User: What chemical problem does this site on a bacterial glutaredoxin family protein pose for a minibinder?

Advisor: It sets an exposed tryptophan and small hydrophobic side chains among acidic and basic ones, largely on loops. A binder has to cover the greasy parts while accommodating charges of both signs. Every structure here is computed, and every verdict on binding comes from a predicted interface score, with nothing measured.

User: Here is the target sequence: MQQGNERVVVYGADWCGVTTGTLRHLDQIGVPYDYVDVDQDAAASQWVKDQNKGKELKPTLDIEGEVLSAPRDYMLDDALKRHGILA

And here is the starting binder: SEELLELILEILERFFEEQGESEDDFEDLKDNLRILFDFNDGRIVYREFASTIFSFLKSRHIDVEKVLKFLGRRANSREMRRFFEAFRRFVNQ

In silico complex, binder last:
């Protein structure tokens, strides 16, 4: 599910430490993203569950259609490189 | 350690059951704490876990003072007491 204008969309929650860690990482490497708070968006919450066999795993990232569930930073960086977002 | 994670989850599950809090909320918290545990290579970073639990409870309008008391009565090991103290700091901020 692509929301906003950025090539990377992060679905998460403010209370989730893994979410905030991933957002911090994206900030540190200079990659822009749209953030969607699934606690405030029922359709986004359901979409995340659909991608994760019914579980609302956070963060879930949509990178130009490639979906990553709670990726480690190195997995995220590899995906960003595959999409030409990160050199 | 995994033993500490399972104890924290067991205590929280009992709290949710006894207080009539949402089972779906507990499952969501549990899933995310397991991910956090895996991100930390199977370790409990006390402050990080306490912060996540505290912020979740606040987001769901769950009485964090009651959770603190519930944890305190069950903090019988050195590791559990270190987690309890980390959580208490967030409650008392």
């Amino acid at each position: 599910m692509q929301q906003g204008n950025e090539r990377v969309v992060v679905y998460g929650a403010d209370w989730c430490g893994v979410t905030t860690g991933t957002l911090r990482h994206l900030d540190q490497i200079g990659v822009p993203y749209d953030y969607v708070d699934v606690d405030q968006d029922a359709a986004a919450s359901q979409w995340v569950k659909d991608q994760n066999k019914g579980k609302e795993l956070k963060p879930t990232l949509d990178i130009e259609g490639e979906v990553l569930s709670a990726p480690r930073d190195y997995m995220l960086d590899d995906a960003l490189k595959r999409h030409g977002i990160l050199a | 350690s995994e033993e500490l994670l399972e104890l924290i989850l067991e205590i929280l599950e009992r709290f949710f059951e006894e207080q009539g809090e949402s089972e779906d909320d507990f499952e969501d918290l549990k899933d995310n704490l397991r991910i956090l545990f895996d991100f930390n290579d199977g370790r409990i970073v006390y402050r990080e876990f306490a912060s996540t639990i505290f912020s979740f409870l606040k987001s769901r309008h769950i009485d964090v003072e009651k959770v603190l008391k519930f944890l305190g009565r069950r903090a019988n090991s050195r590791e559990m007491r270190r987690f309890f103290e980390a959580f208490r700091r967030f409650v008392n901020q």

How do they meet?

Advisor: The binder's helix 2 runs past target Trp15, Val18, Lys55, Lys58 and Ala70, and its loop residue Asp41 pairs with target Arg72. Helix 3 also covers Trp15 and reaches target Asp39. Each trial is compared with the incumbent, the best design so far.

User: What does Asp31Trp + Leu36Tyr do in helix 2?

Advisor: The modelled interaction gets far weaker. Binder Asp31 forms a salt bridge with target Lys55, and Leu36 rests on target Val18. With both replaced by bulky aromatics, the binder cannot be placed reliably, so crowding is only a guess.

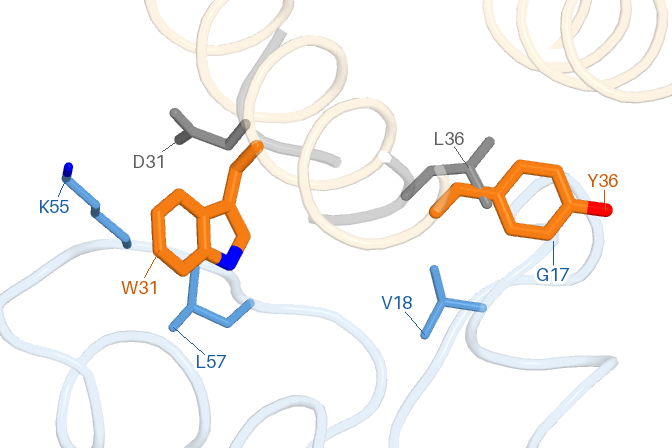
Asp31Trp + Leu36Tyr near target Gly17, Val18, Lys55 and Leu57, with old side chains gray, new ones orange and target residues blue. Throughout, dashed lines are the polar contacts of just the one model drawn; the description keeps to bonds found in a majority of the models.

User: And Asn32Gly + Ile35Val, in the same helix?

Advisor: That scores below the incumbent. Binder Asn32 lies against target Trp15 and Lys58, whereas glycine only grazes Trp15. Valine keeps target Val18 but misses Ala70, and binder Asp28 loses its hold on Trp15 and Lys58. The smaller side chains probably leave gaps.

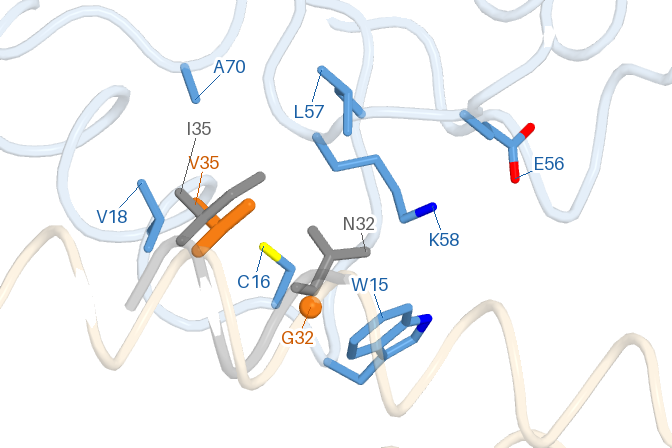
Asn32Gly + Ile35Val with target Trp15, Val18, Lys58 and Ala70.

User: What about Asp28Asn + Ser55Lys?

Advisor: The modelled interface improves, and this becomes the incumbent. In helix 2, Asp28 bridges to target Lys58 but sits close to the negative Glu56. Neutral asparagine hydrogen-bonds to both, plausibly relieving repulsion. In helix 3, the new lysine contacts target Trp15 as serine does. Neither mutation is tested alone.

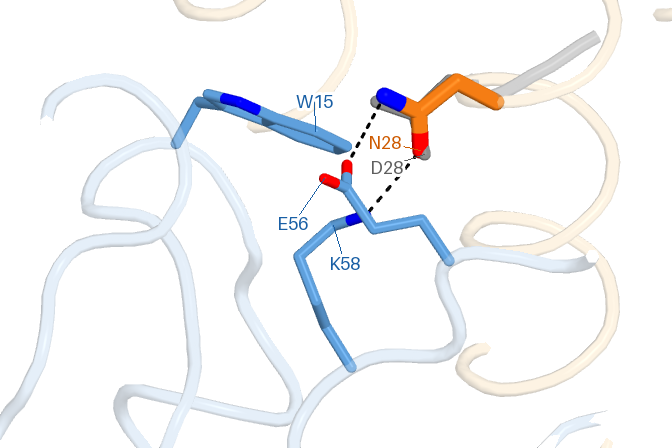
Asp28Asn beside target Trp15, Glu56 and Lys58.

User: How does Asp31Gly + Phe56Asn fare?

Advisor: It is far inferior by the score, with no dependable binding geometry. The mutations remove the acid that pairs with target Lys55 and the helix 3 ring that lies on target Trp15. Glycine may also loosen helix 2.

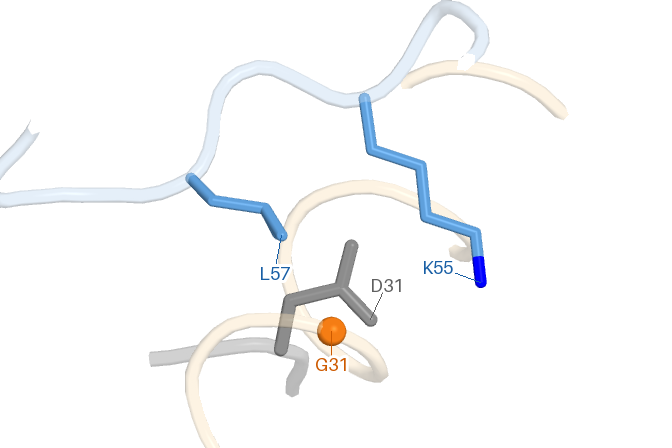
Asp31Gly near target Lys55 and Leu57.

User: What happens with Ser59Thr + Arg60Glu in helix 3?

Advisor: The modelled interface deteriorates sharply. Threonine sits more fully against target Trp15 than serine, and binder Thr52 gains a hydrogen bond to the target's Gly17 backbone. But Arg60's salt bridge with target Asp39 gives way to two neighbouring acids, a likely source of the loss.

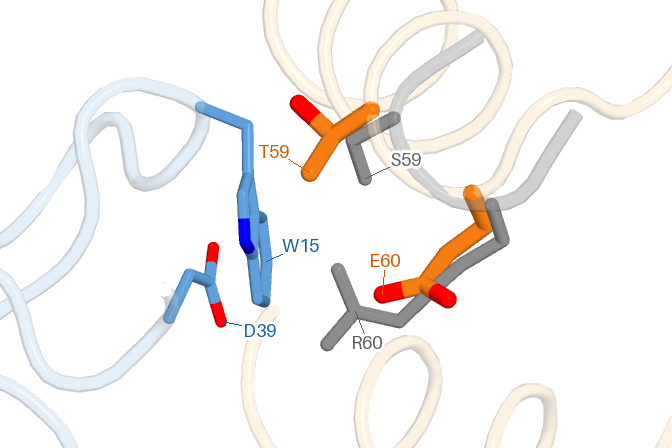
Ser59Thr + Arg60Glu with target Trp15 and Asp39.

User: And Asp31Glu + Leu36Ile?

Advisor: The modelled interaction gets weaker. Glutamate touches target Lys55 without forming the salt bridge, and isoleucine hardly reaches target Val18. Binder Ile35 also loses target Leu57, and Phe39 loses Ala70. Keeping charge and hydrophobicity seems insufficient when length and branching change.

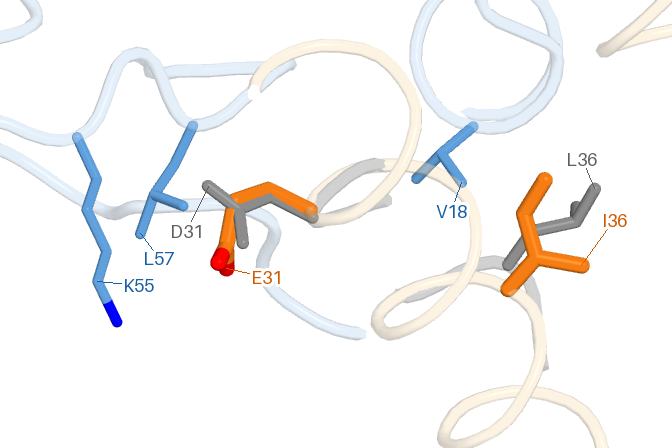
Asp31Glu + Leu36Ile near target Val18, Lys55 and Leu57.

User: What comes of Phe56Val + Ser59Met?

Advisor: It scores far below the incumbent. Binder Phe56 covers target Trp15, which Ser59 only brushes. The variant's placement is too uncertain to read contacts from, but valine and methionine may be poor substitutes for a flat ring against the tryptophan.

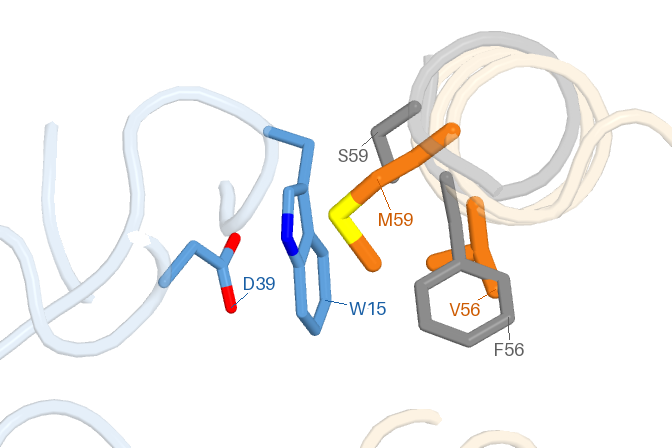
Phe56Val + Ser59Met near target Trp15 and Asp39.

User: How about Asp31Asn + Asn32Val?

Advisor: By the score, it is inferior. Asn31 has no lasting partner, while Val32 keeps target Trp15 and trades Lys58 for Cys16. Binder Leu36 and Thr52 gain contacts with target Gly17, but Asn28 loses Glu56, Ile35 loses Leu57 and Phe39 loses Ala70. The new contacts apparently fail to offset the lost ones.

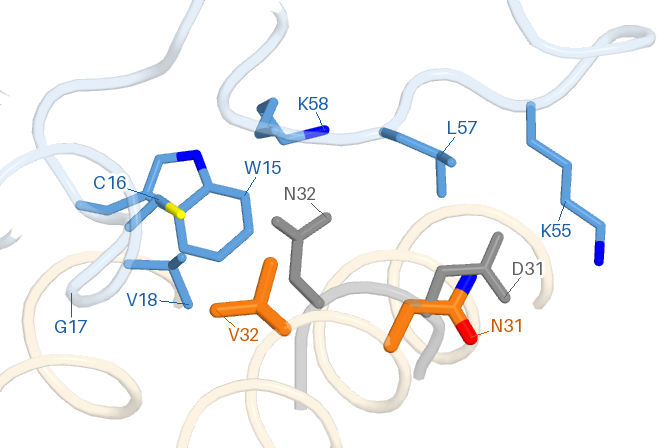
Asp31Asn + Asn32Val with target Trp15, Cys16, Lys55 and Lys58.

User: What does Lys55Glu + Phe56Leu do to the binder?

Advisor: The modelled interaction gets much weaker, and no trustworthy arrangement emerges. Both original side chains lie against target Trp15. Leucine is hydrophobic but lacks an aromatic face, which may matter, though the accompanying charge reversal could also be responsible.

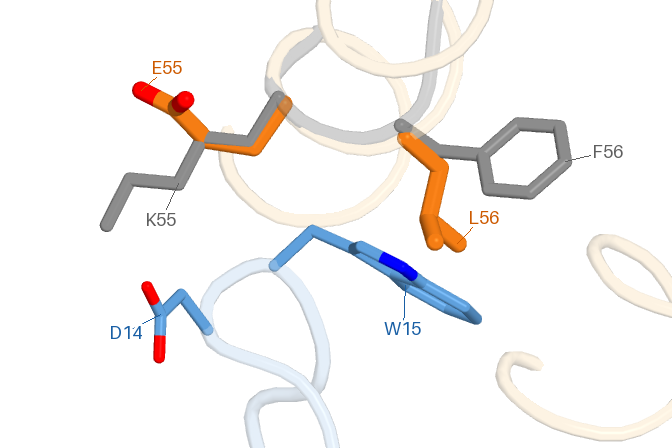
Lys55Glu + Phe56Leu, laid onto the earlier design's pose, near target Asp14 and Trp15.

User: And Leu36Tyr + Arg60Tyr?

Advisor: The modelled interface deteriorates greatly. Tyr36 keeps target Val18 and adds Gly17, while Tyr60 touches target Trp15 and hydrogen-bonds to Asp39. However, the salt bridge is gone, as are binder Asn28's bond to target Glu56 and Ile35's contact with Leu57. A neutral hydrogen bond may be a poor exchange for the charge pair.

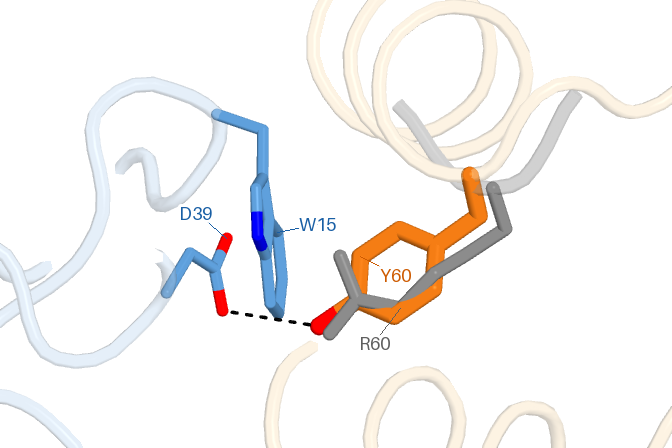
Arg60Tyr beside target Trp15 and Asp39.

User: Where does Phe56Trp + Arg60Leu land?

Advisor: It scores far below the incumbent. The larger ring still meets target Trp15, but leucine finds no stable partner and cannot pair with target Asp39. Binder Ile35 and Phe39 also lose target Leu57 and Ala70, respectively. With Arg60 gone too, the tryptophan's own effect is unclear.

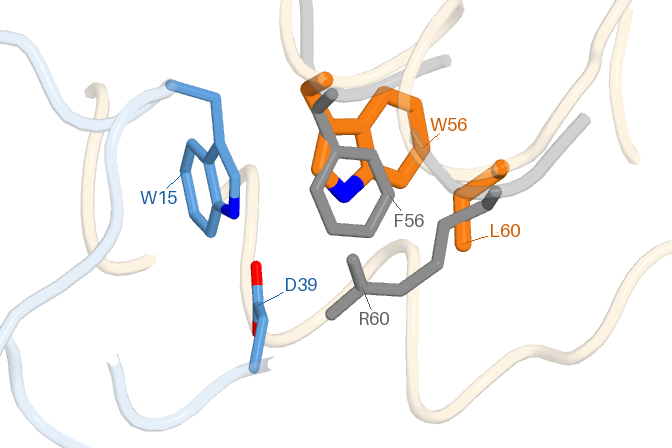
Phe56Trp + Arg60Leu with target Trp15 and Asp39.

User: What about Ile35Leu + Phe39His in helix 2?

Advisor: This is superior by the score and becomes the incumbent. Leucine gives up target Val18 but keeps Leu57 and Ala70. Histidine retains phenylalanine's contacts with Val18 and Arg72, and hydrogen-bonds to the Ala70 backbone. Binder Asn32 also gains a bond to the target's Lys58 backbone. Satisfying these exposed loop backbone groups plausibly helps.

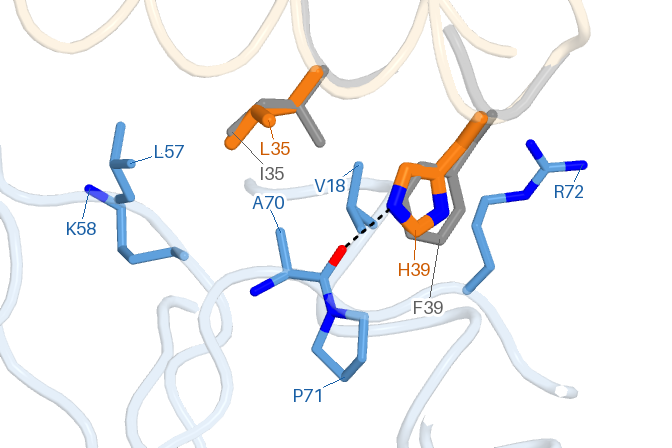
Ile35Leu + Phe39His with target Val18, Leu57, Ala70 and Arg72.

User: And Asp31Lys + Asn32Phe?

Advisor: The modelled interaction gets far weaker, and the binder's position becomes uncertain. Lysine would put a positive charge by target Lys55 where there was a salt bridge. Phenylalanine is bulky and cannot reproduce Asn32's hydrogen bond to the target's Lys58 backbone. Either could be to blame.

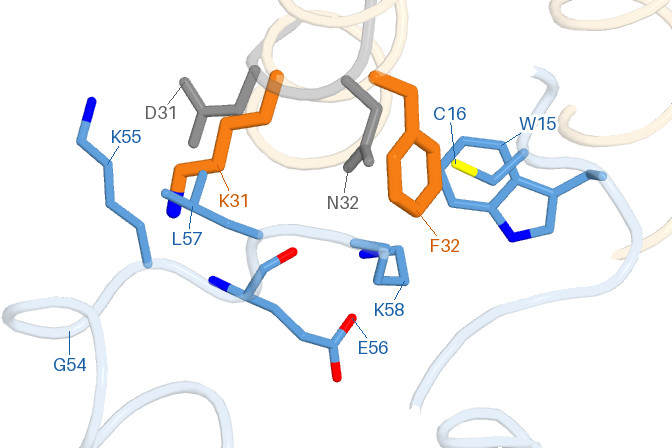
Asp31Lys + Asn32Phe, laid onto the earlier design's pose, near target Trp15, Lys55 and Lys58.

User: How does Glu21Val + Thr52Gln fare?

Advisor: It scores above the incumbent and replaces it. Binder position 21, in a loop, has no consistent target contact either way. In helix 3, glutamine keeps threonine's contact with target Trp15, reaches Cys16 and hydrogen-bonds to the Gly17 backbone. Binder Asn32 adds a bond to the target's Glu56 backbone. Glutamine's reach is an attractive explanation, but Val21 could contribute indirectly.

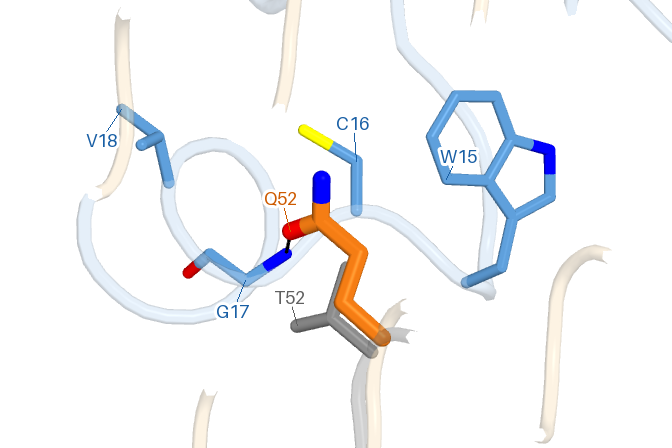
Thr52Gln beside target Trp15, Cys16, Gly17 and Val18.

User: What does the binder make of Asp38Glu + Lys55Tyr?

Advisor: The score is essentially unchanged, so the incumbent stays. Either acid at position 38 in helix 2 only skims target Arg72, and tyrosine lies against target Trp15 as lysine does. Both positions seem to allow some latitude.

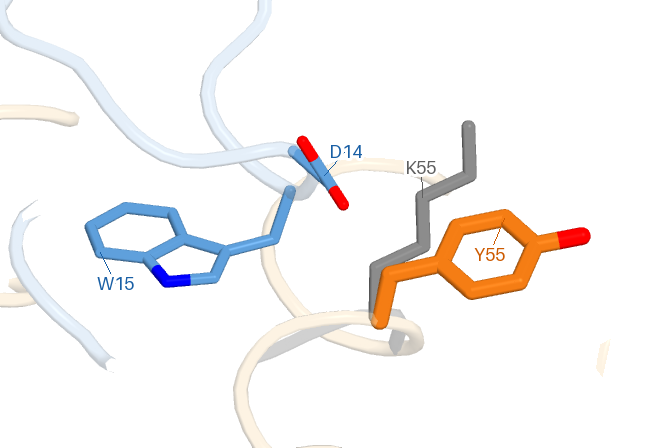
Lys55Tyr near target Asp14 and Trp15.

User: And Asn28Gln + Leu35Glu?

Advisor: The modelled interface deteriorates severely. Glutamine only brushes target Trp15, Glu56 and Lys58, without asparagine's hydrogen bonds. Glutamate leaves target Leu57 and scarcely meets Val18 and Ala70, and binder Asn32 loses both backbone bonds. A charge probably suits this hydrophobic patch poorly, and the longer amide may fit badly too.

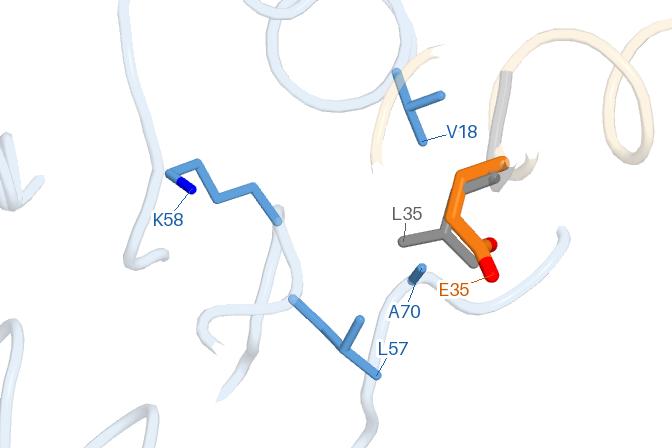
Leu35Glu near target Val18, Leu57, Lys58 and Ala70.

User: What happens with Asn32Gln + Ser59Glu?

Advisor: It is much inferior by the score. Glutamine keeps target Trp15 and the Lys58 backbone bond but loses the bond to Glu56. Binder Asn28 also loses Glu56, and Leu35 loses Leu57. Where Ser59 merely grazes target Asp39, glutamate brings a like charge. Extra length and repulsion may both cost something.

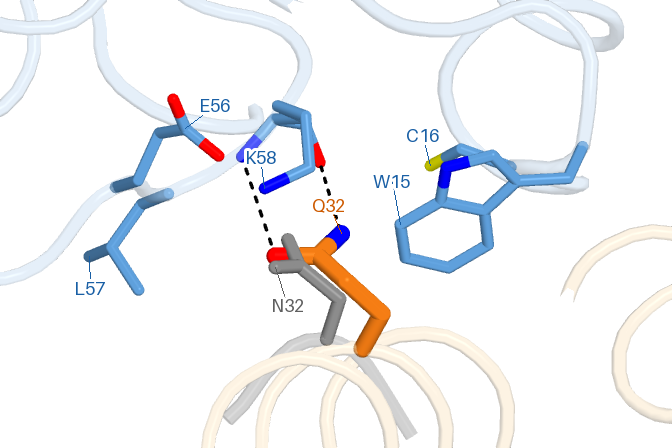
Asn32Gln with target Trp15, Glu56 and Lys58.

User: How about Gln52Ser + Arg60Ile?

Advisor: The modelled interaction gets weaker. Serine hydrogen-bonds to the backbone of target Trp15 and Gly17 but lacks glutamine's packing against Trp15 and Cys16. Isoleucine loses the bridge to target Asp39 and finds nothing in its place. Binder Leu36 picks up target Gly17, apparently too little to compensate.

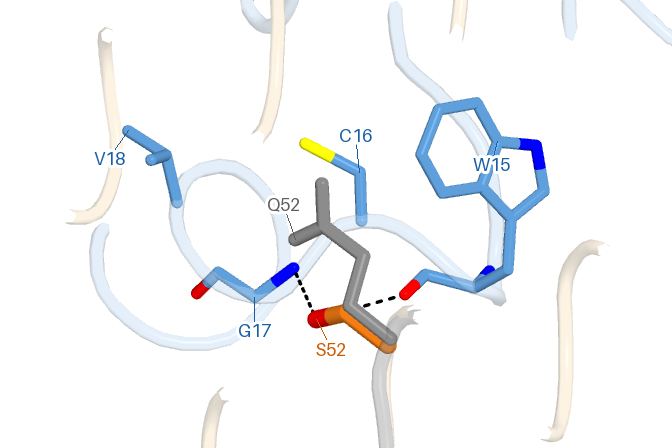
Gln52Ser beside target Trp15, Cys16 and Gly17.

User: And Asp31Tyr + Leu35Val?

Advisor: It scores about level with the incumbent, which is retained. Tyrosine lies along target Lys55 without a salt bridge, valine keeps target Ala70 and swaps Leu57 for Val18, and binder Asn28 loses its bond to Glu56. The contacts do not explain why this costs so little, but the bridge is evidently dispensable in this combination.

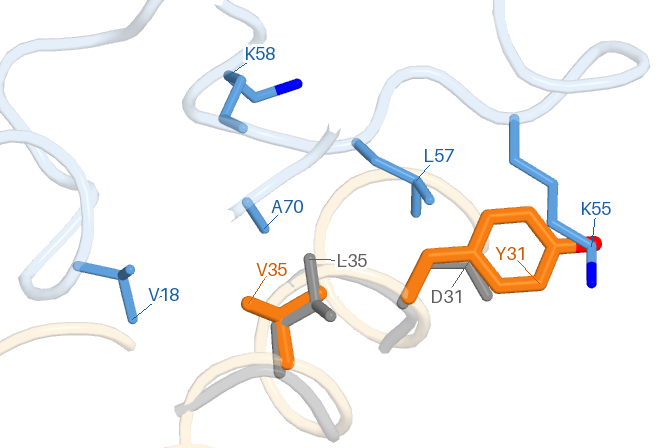
Asp31Tyr + Leu35Val with target Val18, Lys55, Leu57 and Ala70.

User: Which design is best overall?

Advisor: The one carrying Glu21Val + Asp28Asn + Ile35Leu + Phe39His + Thr52Gln + Ser55Lys. It scores far above the start, and its interface is predicted with confidence.

Its sequence is: SEELLELILEILERFFEEQGVSEDDFENLKDNLRLLFDHNDGRIVYREFASQIFKFLKSRHIDVEKVLKFLGRRANSREMRRFFEAFRRFVNQ

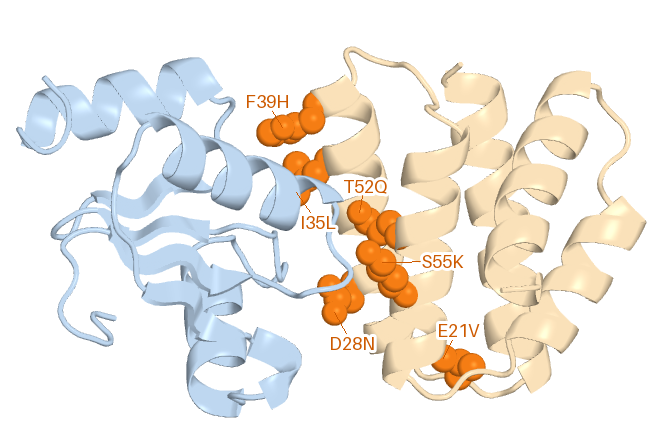
The whole final complex, with the target pale blue, the binder pale orange and side chains that differ from the start as orange spheres.

User: So what does this target want from a binder?

Advisor: Since mutations come in pairs, preferences at single positions are inferences. The predictions favor surrounding target Trp15 with binder Asn28, Asn32, Gln52, Phe56 and a lysine or tyrosine at 55. They also favor polar groups that reach the target's backbone: Asn32 to Glu56 and Lys58, His39 to Ala70, and Gln52 to Gly17. Neutral Asn28 suits the opposite charges of target Glu56 and Lys58.

For the patch of target Val18, Leu57 and Ala70, they favor leucines at binder positions 35 and 36, with valine tolerated at 35 alongside Tyr31. The favored charge pairs join binder Arg60 to target Asp39, binder Asp31 to target Lys55, where tyrosine can stand in, and binder Asp41 to target Arg72, which no trial tests.

The predictions argue against acids at binder positions 59 and 60, a charge at 35, lengthening the asparagines at 28 and 32, and replacing Leu36, Phe56 or Arg60.